Designing a minibinder against a DUF6514 family protein from Clostridiaceae

The site on this Clostridiaceae DUF6514 family protein mixes oily and acidic chemistry. A helix exposes aliphatic and aromatic side chains beside a pair of aspartates, while nearby strands and loops add more carboxylates and polar groups. A binder must cover the nonpolar surface without stripping water from charges it cannot pair. All structures and binding outcomes described here were estimated by computation, and none was measured.

Target sequence: MNQDKIIKTILCDGQHNYEMTHHAVKDVDMGEFTEYGIRITEITTGQLVYECQNLSESEETTWCFLSLLAENDVDICHIDDVLYDFLVETTSIY

Starting binder sequence: PSVKEEIEELIERIKNVIKYIIDFIKEILEYIEEITDIYRYYDIEDPEVQREILKTKIELYLTINRLKMAIDRLIELILELERAIEEL

Here is the predicted structure of the unmutated complex.
Amino acid sequence: MNQDKIIKTILCDGQHNYEMTHHAVKDVDMGEFTEYGIRITEITTGQLVYECQNLSESEETTWCFLSLLAENDVDICHIDDVLYDFLVETTSIY
Amino acid sequence: PSVKEEIEELIERIKNVIKYIIDFIKEILEYIEEITDIYRYYDIEDPEVQREILKTKIELYLTINRLKMAIDRLIELILELERAIEEL
Repeated sequence: MNQDKIIKTILCDGQHNYEMTHHAVKDVDMGEFTEYGIRITEITTGQLVYECQNLSESEETTWCFLSLLAENDVDICHIDDVLYDFLVETTSIY
Repeated sequence: PSVKEEIEELIERIKNVIKYIIDFIKEILEYIEEITDIYRYYDIEDPEVQREILKTKIELYLTINRLKMAIDRLIELILELERAIEEL
């Protein structure tokens, strides 16, 4: 994990903390840039139940996805399904 | 070779790298289709296999996104090099 790991915004649904993270990445061609990720922990135990550290280089995109999970009360076991659909919809190949 | 000629040669090498990355993205997309088709065609019902396929597809798409951003940054480098030539 890199130097700067900032938890930006917490959305609480009564069971889970939804956290957005970021870290600096060094690329061989472009120098440094920031990758954003998400963490979801259980409020009562502090247990990490989901994490994706490299979701997007866009804070806005990462926040959009995190908000989608929290607003729709997505079960932890379904987050990967939602993430895949989100990536397909937001990755502009053509 | 002059500085200008060296910069122009670097620009062409960067363009070739971009072409390679685009081809690699297409190969990744083909692979995603292949593993998706195996799941659908063989009606694989094992939840652990389904979960691993999904995780693989997620990682491949995250890789595609990183490659697209790398292309964007290489294009910006080309533009900076072209501006540097104009100042010579």

The 88-residue starting design, which served as the first lead, met the target mainly through its second helix. Binder Leu54, Lys57, Ile58, Tyr61 and Leu62 faced the target's helix, while binder Arg66 and Arg73 formed salt bridges with target Glu35 and Glu57, respectively. Each round made one or more replacements in the current lead.

Round 1. Carrying I64W+R73Y, the binder was predicted to bind far worse than the starting design. Binder position 64, which had only grazed target Thr91, now spread a tryptophan across Thr91 to Tyr94, but nearby binder Lys68 lost its hydrogen bond to the backbone of target Ser92. Binder Tyr73 lay against target Asp29 and Met30, giving up the arginine's contact with Phe33 and its salt bridge to Glu57. Added aromatic surface apparently did not repay the lost polar pairings, and both replacements were dropped.

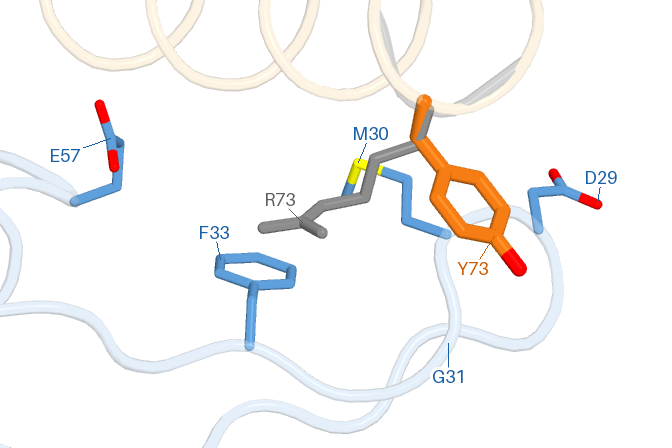
R73Y is shown with target Asp29, Met30, Phe33 and Glu57, with the old side chain in gray, the new one in orange and target residues in blue. These views use one predicted model apiece and draw its polar contacts as dashes; only those that persist from model to model count as bonds in the text.

Round 2. For the I58L+R73T variant, predicted affinity declined steeply, and no reliable binding geometry emerged. Binder Ile58 had rested against target Asp80, Leu83 and Tyr84. Leucine is just as oily but branches differently, while threonine at 73 is too short and uncharged to reproduce the bridge to target Glu57. Either could have been responsible, and neither was kept.

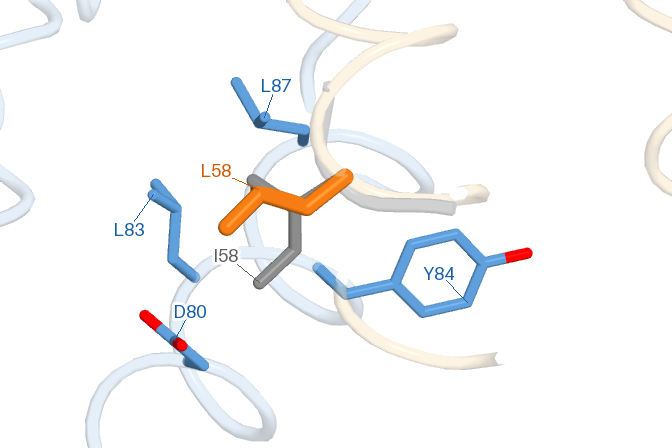
I58L is shown with target Asp80, Leu83, Tyr84 and Leu87.

Round 3. In silico, the K57M variant's affinity declined relative to the current lead. Binder Met57 lay against target Tyr84 just as the lysine had, although binder Asn65 lost its packing against target Thr91. Removing a positive charge facing an acidic target may have been the cost, but the contacts did not establish this. Lys57 stayed.

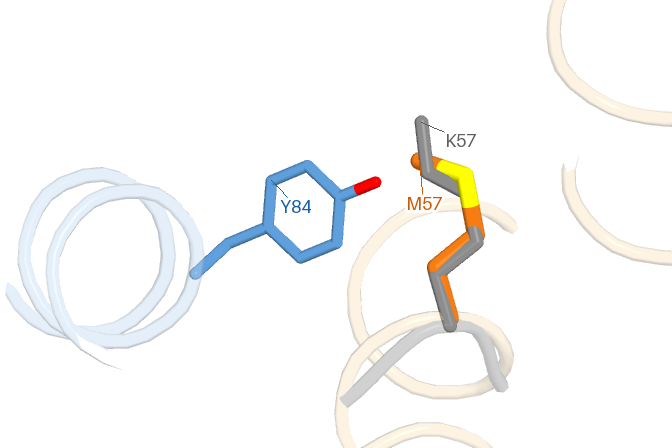
K57M is shown with target Tyr84.

Round 4. The effect of L54D+I58K+R73Y was to lower predicted affinity sharply, leaving the complex too uncertain to interpret. Binder Leu54 had touched target Asp80, Asp81 and Tyr84, so an aspartate there would probably face like charges. Lysine at 58 would bring a charge toward target Leu83, and tyrosine at 73 removed the partner of target Glu57. With these liabilities inseparable, the set was discarded.

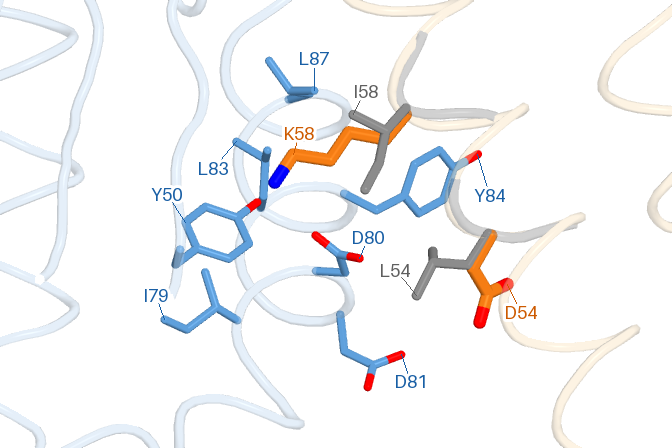
I58K+L54D is shown laid onto the earlier design's pose, with target Asp80, Asp81, Leu83 and Tyr84.

Round 5. In the presence of Y61D, modelled binding appeared greatly diminished, and the binder could not be placed with confidence. Binder Tyr61, midway along the second helix, had covered target Tyr84, Leu87, Val88 and Thr91. Aspartate would leave much of that largely nonpolar patch uncovered and set a charge against the rest. This lone replacement marked Tyr61 as a likely anchor, and the tyrosine was retained.

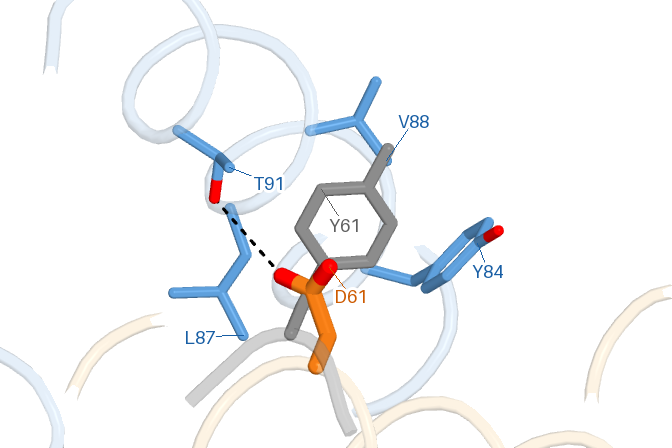
Y61D is shown with target Tyr84, Leu87, Val88 and Thr91.

Round 6. Carrying I58R, the binder was expected to bind far worse than the current lead, with no dependable model of the complex. Target Asp80 might have seemed a ready partner for arginine, but binder Ile58 had also nestled against target Leu83 and Tyr84. The spot probably needed a compact hydrophobic side chain more than a counter-charge. Ile58 remained.

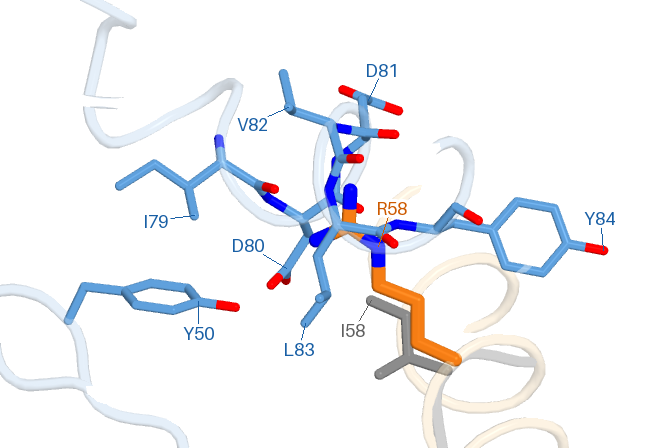
I58R is shown laid onto the earlier design's pose, with target Asp80, Asp81, Leu83 and Tyr84.

Round 7. For the Y61T+R73F variant, computed affinity fell a long way, and the docking was again unresolved. Threonine at binder position 61 was probably too small to span target Tyr84 to Thr91. Phenylalanine at 73 might have suited target Met30 and Phe33 but could not pair with Glu57. The result fitted a need for bulk at 61 without isolating it, and the pair was set aside.

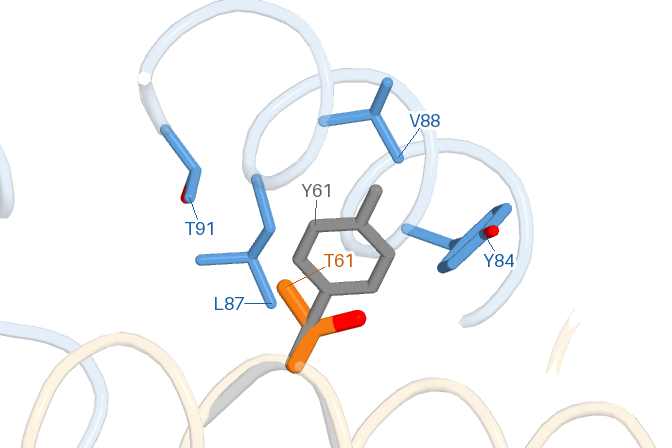
Y61T is shown with target Tyr84, Leu87, Val88 and Thr91.

Round 8. In silico, the K26M+L54F+R73E variant's affinity dropped far below that of the current lead, and no trustworthy pose was found. Binder Lys26, in the first helix, had made no lasting target contact. Phenylalanine at 54 may have crowded target Asp80, Asp81 and Tyr84, while glutamate at 73 would turn the attraction to target Glu57 into repulsion. The charge reversal was a plausible but unproven cause, and none of the replacements was kept.

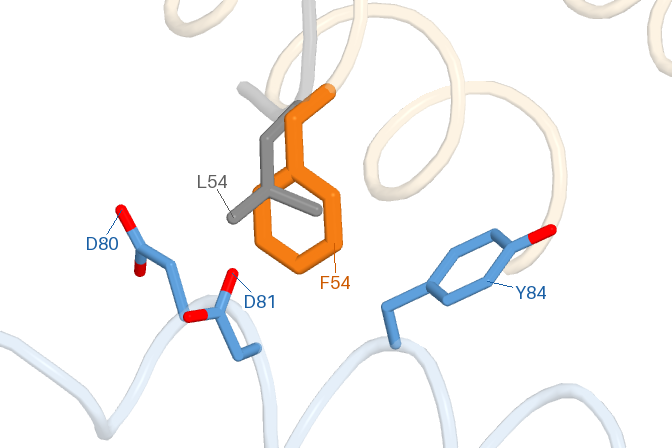
L54F is shown with target Asp80, Asp81 and Tyr84.

Round 9. The effect of L29F+L77K was to raise predicted affinity. Binder Phe29, in the first helix, touched target Ile93 as the leucine had, and binder position 77 had no persistent contact before or after. A larger nonpolar face or an extra positive charge near an acidic target might have helped, but the contacts did not explain the gain. The variant became the current lead.

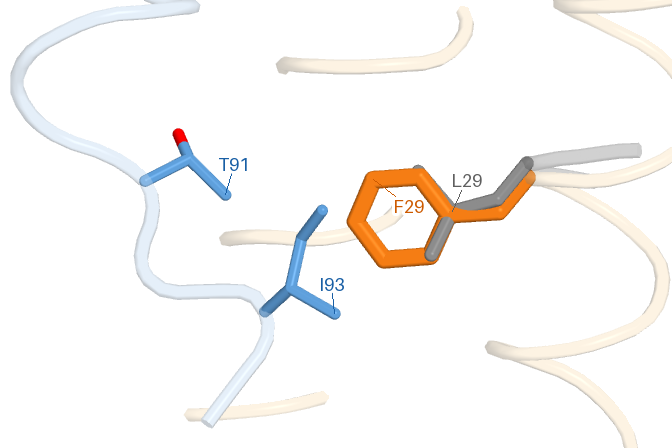
L29F is shown with target Thr91 and Ile93.

Round 10. In the presence of L62V, predicted binding appeared diminished. Binder Leu62 had sat snugly against target Leu55 and Leu87, whereas valine only brushed those residues and Asn54. Being a carbon shorter, it probably could not fill the space between the two leucines, so hydrophobic character alone seemed insufficient. Leu62 was kept.

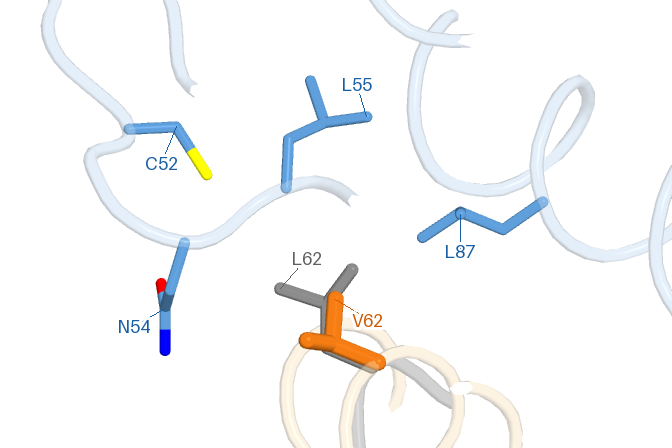
L62V is shown with target Cys52, Asn54, Leu55 and Leu87.

Round 11. Carrying M69N, the binder was predicted to bind better than the current lead. Binder Met69 had simply leaned against target Glu57, whereas asparagine preserved that contact and added a hydrogen bond. An amide can donate to a carboxylate, which probably made it a better neighbour than a nonpolar chain. Asn69 was carried forward.

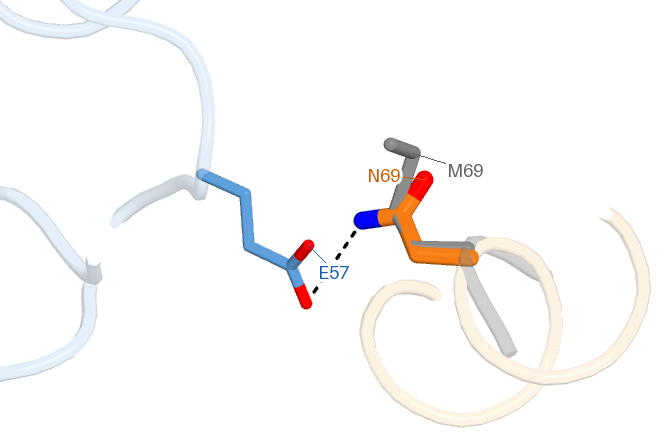
M69N is shown with target Glu57.

Round 12. For the E30D+K68N+L74Y variant, modelled affinity improved. Binder Asn68 kept the lysine's hydrogen bond to the backbone of target Ser92 and also contacted Tyr94. That terminal tyrosine now touched binder Ile22 and Ile71 and hydrogen-bonded to binder Asp72 as well. Binder Tyr74 bonded to the backbone of target Asp29, where the leucine had by then no stable contact, and binder position 30 still had none. These additions apparently outweighed a lost salt bridge between binder Lys55 and target Asp80. No single replacement could be credited, and all three entered the current lead.

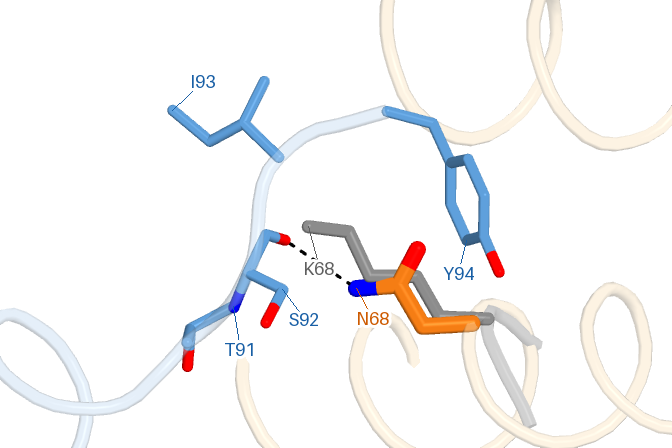
K68N is shown with target Thr91, Ser92, Ile93 and Tyr94.

Round 13. In silico, the R73K variant's affinity was on par with the current lead. Binder Lys73 kept the salt bridge to target Glu57. It gave up the arginine's contact with target Phe33 and a hydrogen bond to the Met30 backbone, although it and binder Tyr74 now rested against Met30. This suggested that positive charge mattered more than the arginine's particular shape. With no gain, Arg73 stayed.

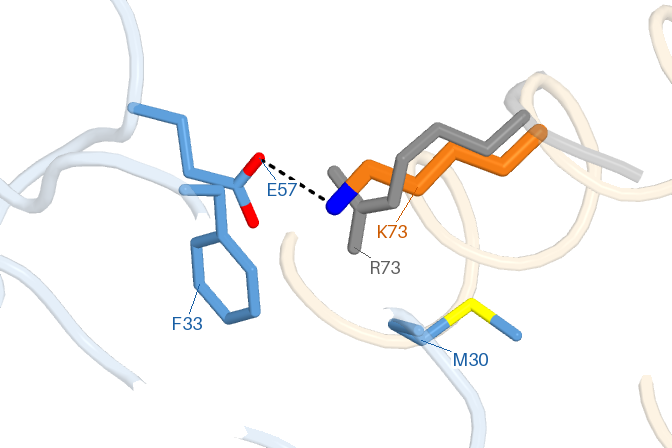
R73K is shown with target Met30, Phe33 and Glu57.

Round 14. The effect of I22K was to leave predicted affinity essentially unchanged. Binder Lys22, in the first helix, touched target Tyr94 as the isoleucine had. Its methylene chain could presumably meet the ring while its charged tip remained in water. Ile22 was left in place.

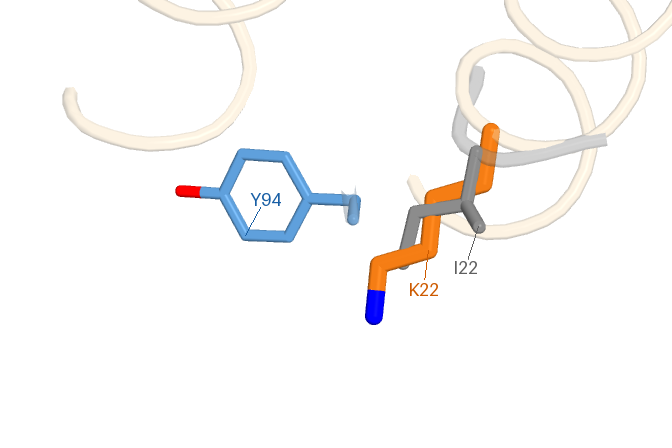
I22K is shown with target Tyr94.

Round 15. In the presence of I58T+R66W+Y74H, computed binding appeared much diminished. Binder Thr58 held on to target Leu83 but lost Asp80 and Tyr84. Binder Trp66 exchanged the salt bridge to target Glu35 for contact with Phe33, and binder His74 touched target Met30 instead of bonding to the Asp29 backbone. Each replacement surrendered an interaction, so the loss may have been shared, and all were rejected.

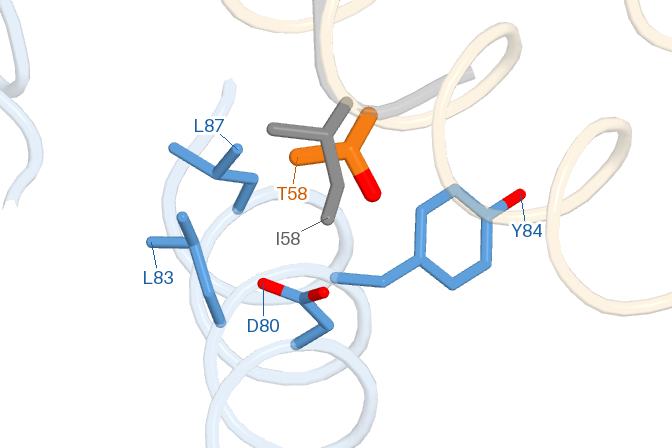
I58T is shown with target Asp80, Leu83, Tyr84 and Leu87.

Round 16. Carrying R51L, the binder was predicted to bind much like the current lead. Binder Arg51 had no consistent target partner, and leucine only skimmed target Asp80. The position seemed too peripheral for its chemistry to matter much, and the replacement was not adopted.

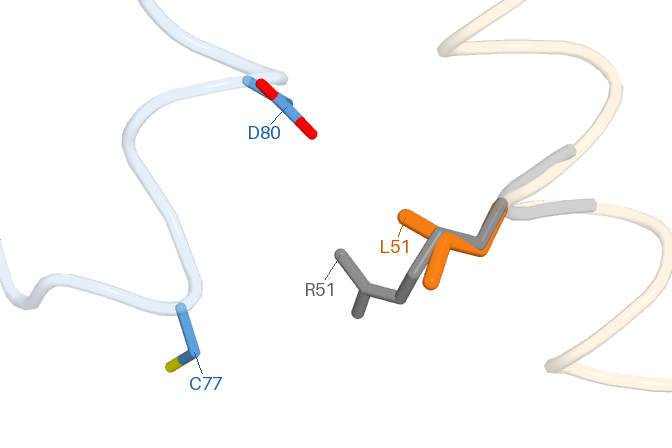
R51L is shown with target Cys77 and Asp80.

Round 17. For the L54S+R66E variant, predicted affinity declined heavily. Binder Ser54 lost the leucine's contacts with target Asp80 and Tyr84 and scarcely reached Asp81. Binder Glu66 gained a hydrogen bond to target Asn54 but placed a negative charge beside Glu35, formerly the arginine's partner. Lost packing and repulsion probably both contributed, and the current lead stood.

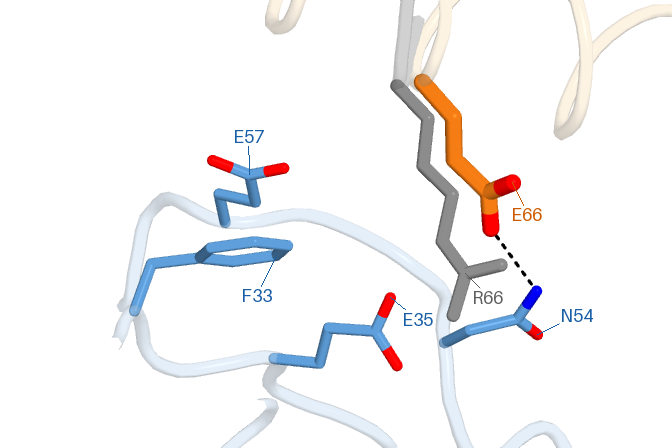
R66E is shown with target Phe33, Glu35, Asn54 and Glu57.

The best design was the one from round 12, carrying L29F+E30D+K68N+M69N+L74Y+L77K. It was predicted to bind far better than the starting design, with a confidently modelled interface.

Final binder sequence: PSVKEEIEELIERIKNVIKYIIDFIKEIFDYIEEITDIYRYYDIEDPEVQREILKTKIELYLTINRLNNAIDRYIEKILELERAIEEL

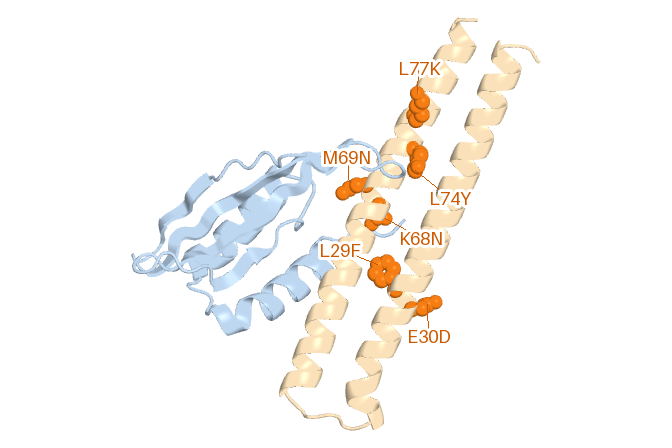
The final complex is shown with the target in pale blue, the binder in pale orange and the side chains that differ from the start as orange spheres.

The predictions favored a closely fitted hydrophobic core against target Leu55, Leu83, Tyr84, Leu87 and Val88. The clearest preferences were for isoleucine at binder position 58, a broad aromatic ring at 61 and leucine's full reach at 62, with lysine preferred over methionine alongside them at 57. Leu54 also seemed worth preserving, although it was never changed alone.

Around that core, the predictions favored partners for the target's acids and loops: arginine at binder position 66 for Glu35, arginine or lysine at 73 for Glu57, and asparagine at 69 for the same glutamate. The evidence that 66 and 73 needed a positive charge came largely from combined replacements. Binder Asn65, Asn68 and Asp72 hydrogen-bonded to the target's tail at Thr91, Ser92 and Tyr94, and binder Tyr74 to the Asp29 backbone, though their separate contributions were not tested. Binder positions 22 and 51 tolerated the changes tried. The predictions argued against charging or shrinking the core, facing the target's carboxylates with more acids, and trading salt bridges for aromatic bulk.